The target is the conjugal transfer protein TraK from Caballeronia.

Target sequence: MEKMSLSQRIAAQVLAESTGPSGAVNRATFLGIQSEVQRAIEEGWSILAIHRALQDSGVISFGYQAFRRYVKALIIDKNLAGIRTNQR
Starting nanobody, numbered sequentially along the chain: QVQLQESGGGLVQAGGSLRLSCAASGRGFLPVRMGWYRQAPGKERELVATITLYGITNYADSVRGRFTIARDNAKNTVYLQMNSLNPEDTAVYYCNALAINSDTLDLYNYWGQGTQVTVSS

Predicted structure:
Amino acid sequence: MEKMSLSQRIAAQVLAESTGPSGAVNRATFLGIQSEVQRAIEEGWSILAIHRALQDSGVISFGYQAFRRYVKALIIDKNLAGIRTNQR
Amino acid sequence: QVQLQESGGGLVQAGGSLRLSCAASGRGFLPVRMGWYRQAPGKERELVATITLYGITNYADSVRGRFTIARDNAKNTVYLQMNSLNPEDTAVYYCNALAINSDTLDLYNYWGQGTQVTVSS
């Protein structure tokens, strides 16, 4: 059984309550599909194509600019920060 | 701008081993997939092996079990350990990185200049 991070636990609670601020709900929705987004990027799909597929299927409701911000903050910058820390 | 620096190529006898390395450098990019392709004279470039940021590997059938790909995410470096080499492995080996620009979020493929691997019988 994999331990959930504090951020993941907060996201799960926000989604379960459906009463948080719209930004918190959107972020929590993204965290729930982050692995799928990561895999799509690794396969070479553009961020725009990924957003269109997720929005068209009803998985997310928020627009492309919000999606880009989540991808950057939660996937790209997070991995870049890890690289910089290890490289000193 | 992303630069790929390859090393480790050379001449080796059949049955021998080589280890290729490729370091990606540059600011503001994240290599989400790295790998190796090869091109023998008169043939099209073909996939050898890839590895994703999270460690998922893919190998061409012709090298499976003989070659091992690994990456050091902290150094943005990918390695190809090549064992049980045969003359059919003779080719120019190219490092490839699929990298995302951290500002624009555009994905780009970057290629090294290639390193020659020659396997003598």
């Amino acid at each position: 059984m994999e331990k959930m991070s504090l951020s993941q636990r907060i996201a799960a609670q926000v989604l379960a309550e459906s009463t948080g601020p719209s930004g918190a709900v959107n972020r929590a929705t993204f965290l729930g599909i982050q692995s799928e987004v990561q895999r799509a990027i690794e396969e070479g799909w553009s961020i725009l194509a990924i957003h269109r597929a997720l929005q068209d299927s009803g998985v997310i409701s928020f627009g492309y600019q919000a999606f880009r911000r989540y991808v950057k903050a939660l996937i790209i910058d997070k991995n870049l920060a890890g690289i910089r820390t290890n490289q000193r | 701008q992303v630069q790929l620096q390859e090393s480790g190529g050379g001449l080796v006898q059949a049955g021998g081993s080589l280890r290729l390395s490729c370091a990606a450098s540059g600011r503001g990019f994240l290599p989400v997939r790295m790998g190796w392709y090869r091109q023998a004279p008169g043939k099209e470039r073909e996939l050898v092996a890839t590895i994703t940021l999270y460690g998922i590997t893919n190998y061409a059938d012709s090298v499976r079990g003989r070659f091992t790909i690994a990456r050091d995410n902290a150094k943005n470096t990918v390695y190809l350990q090549m064992n049980s080499l045969n003359p059919e492995d003779t080719a120019v080996y190219y490092c490839n990185a699929l990298a995302i620009n951290s500002d624009t979020l555009d994905l780009y493929n970057y290629w090294g200049q290639g390193t020659q691997v020659t396997v003598s019988s």

The structures and the direction of every change in binding described here were computed, and none has been confirmed by measurement.

It was Arg33Leu that was evaluated first, and the resulting mutant was predicted to be a far looser binder of the target than the reference, meaning the best design so far, here the starting nanobody. Arg33 sits in CDR1, the first of the three binding loops, and its side chain hydrogen-bonded to the backbone of the target's Glu42. Leucine cannot form such a bond, which probably contributed to the loss. The model could not place the mutant reliably, so its new contacts could not be read. The reference stayed as it was.

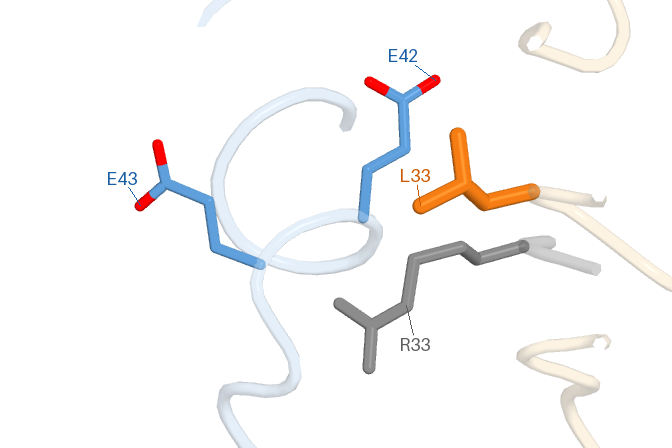
Close-up of Arg33Leu with the target's Glu42 and Glu43, showing the old side chain in gray, the new one in orange and the target's residues in blue. Dashes in these pictures mark polar contacts in a single prediction; some don't hold up in repeat predictions, and the text doesn't count them.

With Leu98Glu, this mutant was predicted to grip the target far worse than the starting nanobody. Leu98 lies in CDR3, where it made only slight contact with the target's Ile41, Glu42 and Gly44. The substitution replaced a greasy side chain with a negatively charged one near the target's own negative Glu42, and repulsion between the two is a plausible reason for the drop. Again the predicted placement was too uncertain to show what the new residue touched. The substitution was dropped.

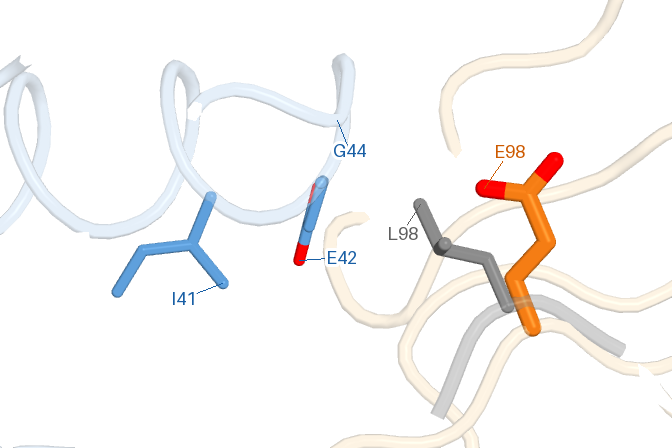
Close-up of Leu98Glu with the target's Ile41, Glu42 and Gly44.

The next mutant carried two substitutions in CDR2, Tyr54Phe/Ile56Arg. Seemingly, its affinity for the target, compared with that of the reference, was higher, according to the prediction. Tyr54 had packed against the target's Gln38; Phe54 packed against Gln38, Glu42 and Asn79. Ile56 had made no steady contact, and Arg56 came near the target's Arg39, a pairing of like charges that would not be expected to help by itself. Elsewhere, the binder's Thr52 gained a hydrogen bond to Glu42, which may be part of the improvement. The two substitutions were not tested apart, so neither can be credited alone. Both were carried forward, and this mutant became the reference.

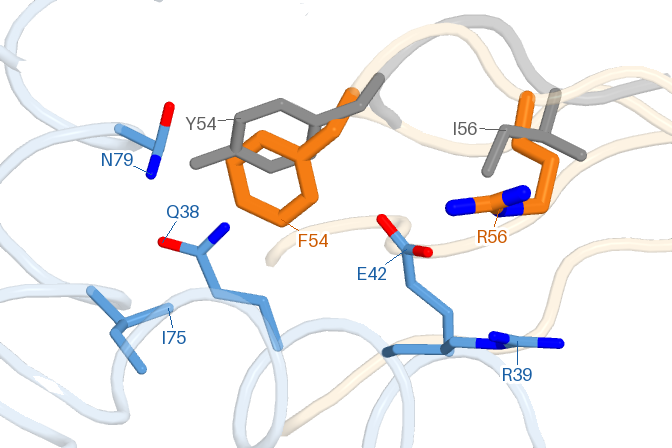
Close-up of Tyr54Phe/Ile56Arg with the target's Gln38, Arg39, Glu42, Ile75 and Asn79.

Thr52Ser: no real change in binding, by prediction. Thr52, in CDR2, both packed against the target's Glu42 and hydrogen-bonded to it. Serine is the same side chain without the methyl group, and it kept both contacts. The shared hydroxyl group probably explains why the two were so nearly interchangeable. With nothing gained, the reference kept its threonine.

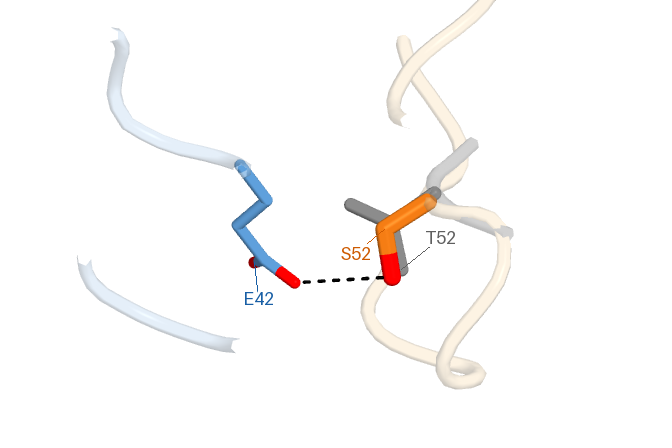
Close-up of Thr52Ser with the target's Glu42.

It was the pair Val32Leu/Leu98Glu that was evaluated next, and the resulting mutant was predicted to be a far looser binder than the reference. In CDR1, Val32 had packed against the target's Ile41 and Glu42, while Leu32 reached only Ile41. In CDR3, Glu98 touched Glu42 only lightly, and Ile100 lost its packing against the target's Ile47. Leu98Glu had already been predicted to be far worse alone in the starting nanobody, so the same clash of negative charges may account for much of this result. What Val32Leu did by itself was left open. Neither substitution was kept.

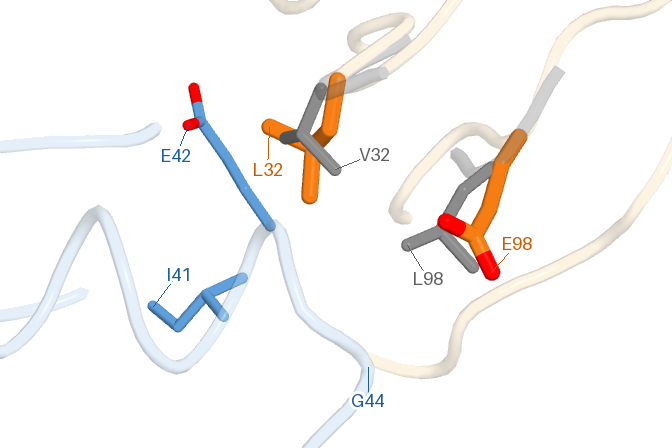
Close-up of Val32Leu/Leu98Glu with the target's Ile41, Glu42 and Gly44.

With Leu53Thr/Leu105Asp, this mutant was predicted to grip the target far worse. Leu53, in CDR2, had packed against the target's Asn79. Leu105, in CDR3, had packed against Ile47, Arg68, Val71 and Lys72. An aspartate might look attractive beside the positive Arg68 and Lys72, but it is shorter than leucine and poorly suited to covering Ile47 and Val71, which may have outweighed any gain in charge pairing. No trustworthy placement emerged to test that idea, and the two substitutions were not separated. The reference was unchanged.

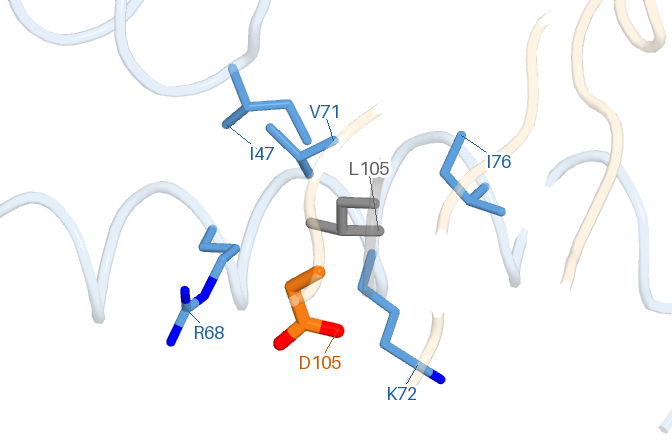
Close-up of Leu105Asp with the target's Ile47, Arg68, Val71, Lys72 and Ile76.

Two CDR3 positions changed together in Ile100Asn/Ser102Tyr. Seemingly, this mutant's affinity for the target was far lower than that of the reference, as the model predicted it. Ile100 had packed against the target's Ile47 and Ile76, and Ser102 had used its backbone to hydrogen-bond to Lys72. Asparagine is polar and a poor match for two isoleucines, while tyrosine is much bulkier than serine; either could have done harm. The new contacts could not be resolved with confidence, so the blame cannot be divided. Both positions reverted.

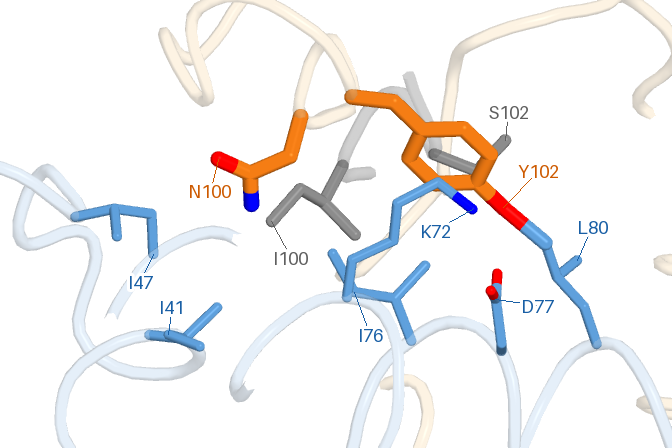
Close-up of Ile100Asn/Ser102Tyr with the target's Ile41, Ile47, Lys72, Ile76, Asp77 and Leu80.

Leu30Met/Leu98Gly: a far worse binder, by prediction. Leu30, in CDR1, had packed against the target's Ile76, Asn79 and Leu80, and Leu98 had brushed against Ile41, Glu42 and Gly44. Methionine is still hydrophobic, whereas glycine removes the side chain at position 98 altogether, so the lost bulk there is one possible cause. The model offered no dependable view of the altered interface, and the substitutions came as a pair, so that remains a guess. The reference stood.

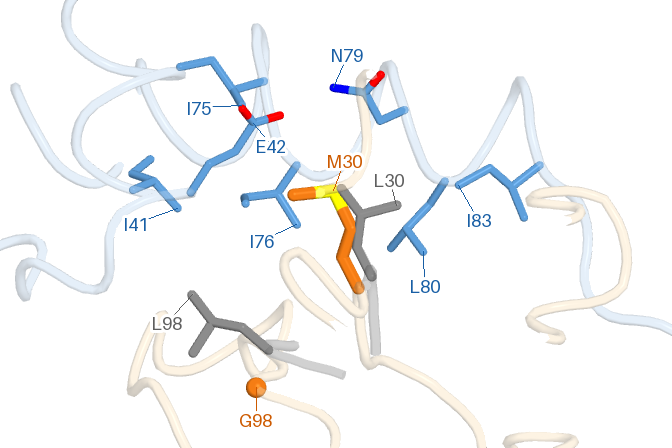
Close-up of Leu30Met/Leu98Gly with the target's Ile41, Glu42, Ile75, Ile76, Asn79, Leu80 and Ile83.

It was Leu30Phe/Leu53Tyr that was evaluated next, and the resulting mutant was predicted to be a far looser binder than the reference. Yet its contacts looked richer. Phe30 kept the packing against the target's Ile76, Asn79 and Leu80 and added Ile83; Tyr53 kept Asn79 and also added Ile83. The contacts therefore do not explain the loss. Both new side chains are larger than leucine, and crowding is possible, but nothing listed at the interface proves it. The two leucines were retained.

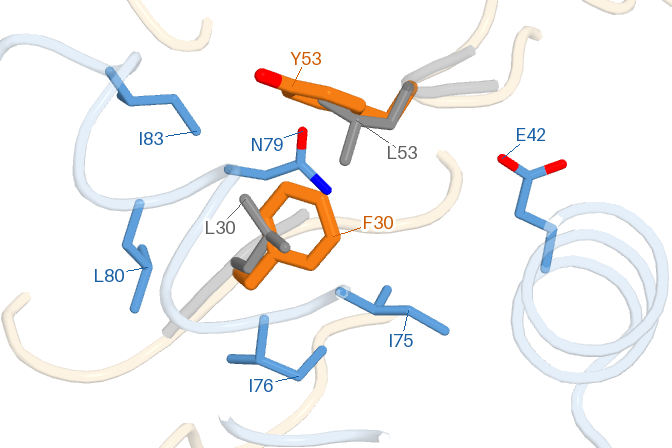
Close-up of Leu30Phe/Leu53Tyr with the target's Glu42, Ile75, Ile76, Asn79, Leu80 and Ile83.

With Arg33Lys/Leu105Glu, this mutant was predicted to grip the target far worse. Arg33 had hydrogen-bonded through its side chain to the backbone of the target's Glu42, and Leu105 had packed against Ile47, Arg68, Val71 and Lys72. Lysine preserves the positive charge at position 33. Glutamate, like the aspartate tried earlier, exchanges a hydrophobic side chain for a charged one, which may again have cost packing. With no reliable placement and two changes at once, the cause stayed unresolved, and neither substitution was adopted.

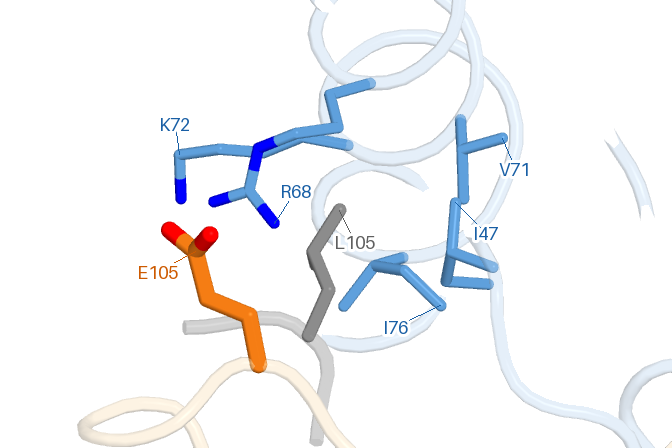
Close-up of Leu105Glu, laid onto the earlier design's pose, with the target's Ile47, Arg68, Val71, Lys72 and Ile76.

The next mutant combined Val32Asn in CDR1 with Phe54His in CDR2. Seemingly, its affinity for the target was lower than that of the reference, again by prediction. Asn32 still packed against the target's Glu42 but no longer against Ile41. His54 formed a hydrogen bond to Glu42 in place of phenylalanine's packing against Gln38, Glu42 and Asn79. Two other hydrogen bonds disappeared: the one from Thr52 to Glu42, and the one from the backbone of Asp103 to Arg68. Those losses plausibly outweighed the single gain, though the share of each substitution is unknown. The reference remained in place.

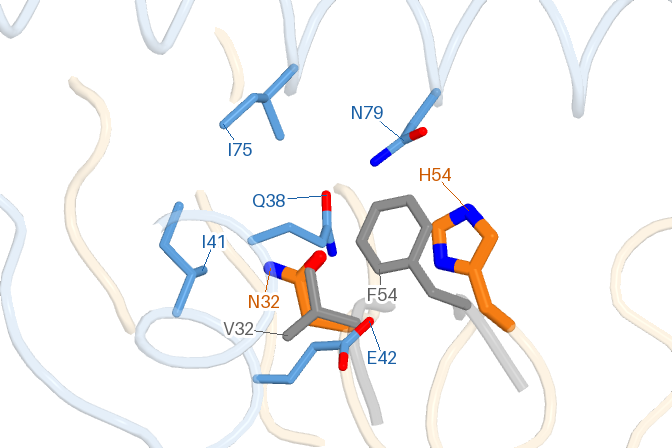
Close-up of Val32Asn/Phe54His with the target's Gln38, Ile41, Glu42, Ile75 and Asn79.

Pro31Ile/Leu107Tyr: a better binder, by prediction. Position 31, in CDR1, made no steady contact with the target before or after. At position 107, in CDR3, leucine had packed only against Gly44. Tyrosine packed against Ile41, Gly44 and Trp45, and its side chain hydrogen-bonded to the backbone of Ile41 and Trp45. Leu105 lost its packing against Val71. The larger, aromatic side chain with its hydroxyl group is the likelier source of the gain, but a contribution from Ile31 cannot be excluded. Both substitutions were carried forward into a new reference.

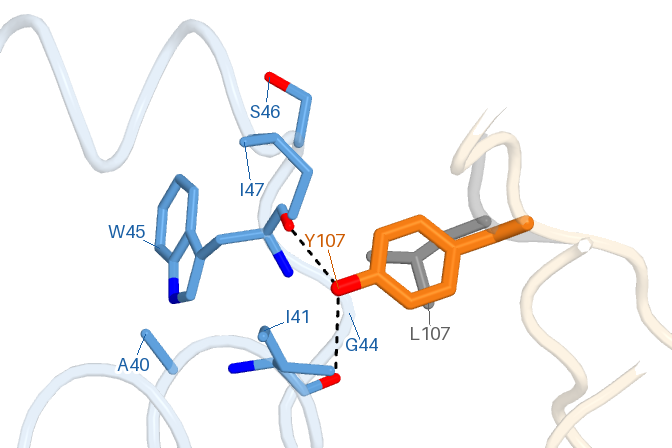
Close-up of Leu107Tyr with the target's Ala40, Ile41, Gly44, Trp45, Ser46 and Ile47.

It was Phe54Ser that was evaluated next, and the resulting mutant was predicted to be a tighter binder of the target than the reference. Phe54 had packed against the target's Gln38, Glu42 and Asn79 while its backbone hydrogen-bonded to Glu42. Serine gave up that packing, kept the backbone bond and added a side-chain hydrogen bond to Glu42. Val32 also lost its contact with Ile41. A small polar residue probably suits this spot because it can bond to the charged Glu42 without burying an aromatic ring against polar neighbors. Ser54 was carried forward, and this mutant became the reference.

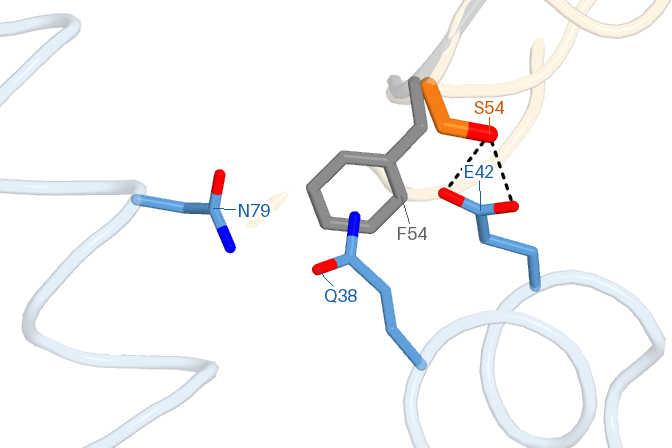
Close-up of Phe54Ser with the target's Gln38, Glu42 and Asn79.

With Leu30Thr, this mutant was predicted to grip the target worse. Leu30 had packed against the target's Ile76, Asn79 and Leu80. Thr30 kept the first two, lost Leu80, and hydrogen-bonded through its side chain to the backbone of Ile76 and Asn79. Nearby, the binder's Phe29 gained a backbone-to-backbone hydrogen bond with Ala81, Val32 regained Ile41, and Leu105 added Ile76. Despite these gains, the smaller and more polar threonine probably covered the hydrophobic patch less well. Leu30 stayed in the reference.

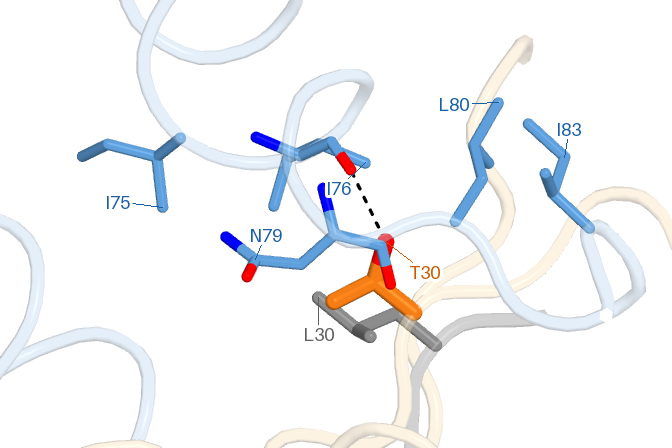
Close-up of Leu30Thr with the target's Ile75, Ile76, Asn79, Leu80 and Ile83.

Two neighbors in CDR1 changed in Val32His/Arg33Lys. Seemingly, this mutant's affinity for the target was far lower than that of the reference, in the model's estimate. His32 packed against both Ile41 and Glu42 of the target, where Val32 had packed only against Glu42, and Lys33 kept the side-chain hydrogen bond to the backbone of Glu42. The visible damage was at Tyr107, which lost both its packing against Ile41 and its hydrogen bond to that residue's backbone. That may explain part of the drop, but its size is not obvious from the contacts. The reference kept Val32 and Arg33.

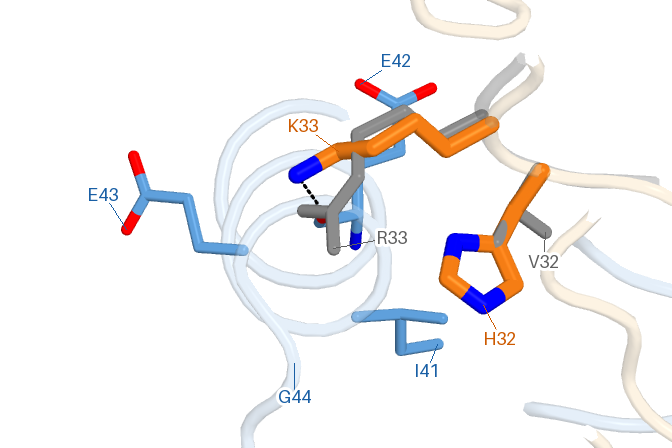
Close-up of Val32His/Arg33Lys with the target's Ile41, Glu42, Glu43 and Gly44.

Leu53Lys/Leu105Gln: a worse binder, by prediction. Lys53 still packed against the target's Asn79. Gln105 still packed against Ile47 and Arg68 and added hydrogen bonds from its side chain to both the backbone and the side chain of Arg68. Ile100 regained Ile47, and Ser102 exchanged its backbone bond to Lys72 for side-chain bonds to Lys72 and Asp77. On contacts alone, this mutant should not have slipped. One possibility is that polar side chains pay a price for leaving water that these bonds did not repay. Both leucines were kept.

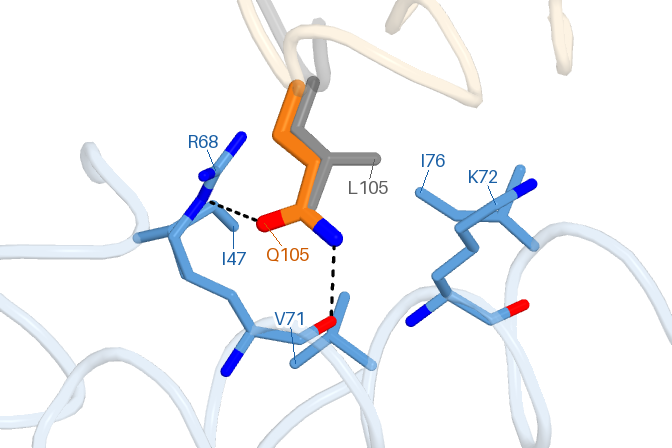
Close-up of Leu105Gln with the target's Ile47, Arg68, Val71, Lys72 and Ile76.

It was Ser102Glu that was evaluated next, and the resulting mutant was predicted to be about as tight a binder of the target as the reference. The backbone of residue 102 still hydrogen-bonded to the target's Lys72. The glutamate side chain also packed against Leu80 and formed a salt bridge, an attraction between opposite charges, with Arg84. Those additions did not translate into a predicted gain, and the contacts do not show what offset them. The reference kept Ser102.

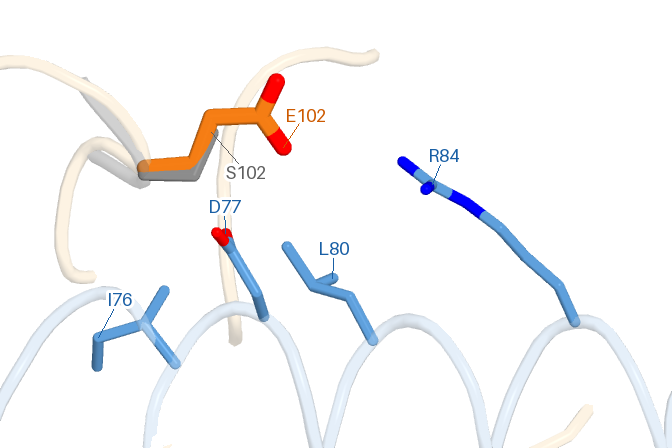
Close-up of Ser102Glu with the target's Ile76, Asp77, Leu80 and Arg84.

With Val32Thr/Thr104Gly, this mutant was predicted to grip the target worse. Thr32 packed against the target's Glu42 just as Val32 had, and the backbone of Gly104 kept its hydrogen bond to Arg68. Leu105 regained Val71, but the neighboring Asp103 lost its salt bridge with Lys72. Losing that charge pairing is a reasonable explanation. Glycine's flexibility might have loosened the loop, but the paired design leaves this unproven. The reference was not altered.

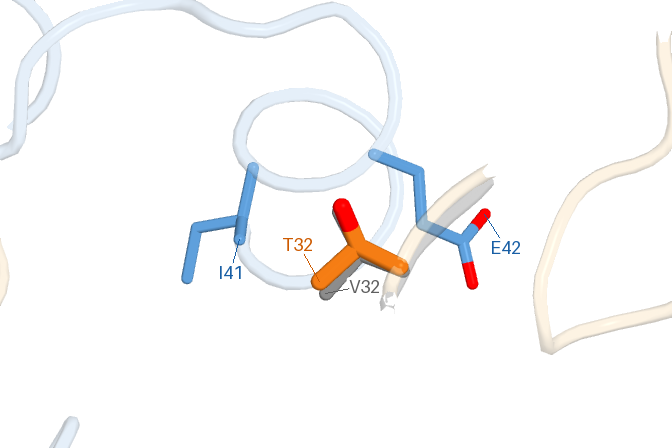
Close-up of Val32Thr with the target's Ile41 and Glu42.

The next mutant placed two glutamates at the interface, Leu30Glu/Tyr107Glu. Seemingly, its affinity for the target was far lower than that of the reference, by prediction. Glu30 kept the packing against the target's Asn79 and Leu80 but lost Ile76. Glu107 touched only Gly44, giving up Ile41, Trp45 and both hydrogen bonds to their backbones. Small gains by Val32 at Ile41 and Leu105 at Val71 did not compensate. Replacing a hydrophobic and an aromatic side chain with charged ones likely removed contacts this surface rewards, although the pair cannot be split. Neither glutamate was kept.

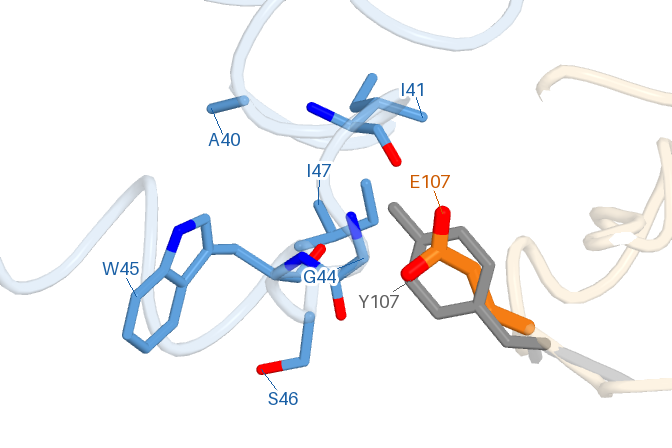
Close-up of Tyr107Glu with the target's Ala40, Ile41, Gly44, Trp45, Ser46 and Ile47.

The overall best design was therefore the reference set by Phe54Ser. Relative to the starting nanobody it carries Pro31Ile/Tyr54Ser/Ile56Arg/Leu107Tyr, and it was predicted to bind far better than that start. In its modelled interface, Arg56 still lies near the target's Arg39 but also forms a salt bridge with Glu42.

Best design: QVQLQESGGGLVQAGGSLRLSCAASGRGFLIVRMGWYRQAPGKERELVATITLSGRTNYADSVRGRFTIARDNAKNTVYLQMNSLNPEDTAVYYCNALAINSDTLDYYNYWGQGTQVTVSS

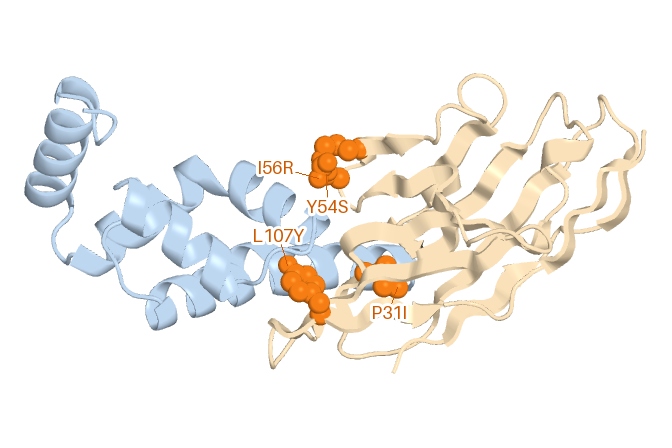
The whole final complex, with the target in pale blue, the binder in pale orange and the side chains that differ from the start as orange spheres.

Taken together, the predictions favor a binder that matches greasy patches with greasy side chains and meets Glu42 with hydrogen bonds or positive charge. Leu30 serves the patch formed by the target's Ile76, Asn79 and Leu80: threonine alone was worse there, and methionine, phenylalanine and glutamate all appeared in weaker pairs. Leu105 and Ile100 likewise seem best left hydrophobic, though their replacements were never tested alone. Around Glu42, the predictions favor Arg33, a small hydroxyl side chain at position 52, and serine at position 54. Arg56 may help there too, but it arrived with another change. Val32 is best retained for now, since every replacement came in a losing pair.

At the turn containing Gly44 and Trp45, the predictions favor tyrosine at position 107, which combines aromatic packing with hydrogen bonds to the target's backbone. Position 102 tolerates serine or glutamate, while the backbone bonds of residues 102 to 104 and the salt bridge from Asp103 to Lys72 are worth preserving. What to avoid most clearly is a negative charge at position 98, close to Glu42. Acidic residues at 105 and 107 also look unwise, with the caution that each was tried only alongside another change. Finally, extra contacts are no guarantee: larger side chains at 30 and 53 added packing, yet the predicted binding fell sharply.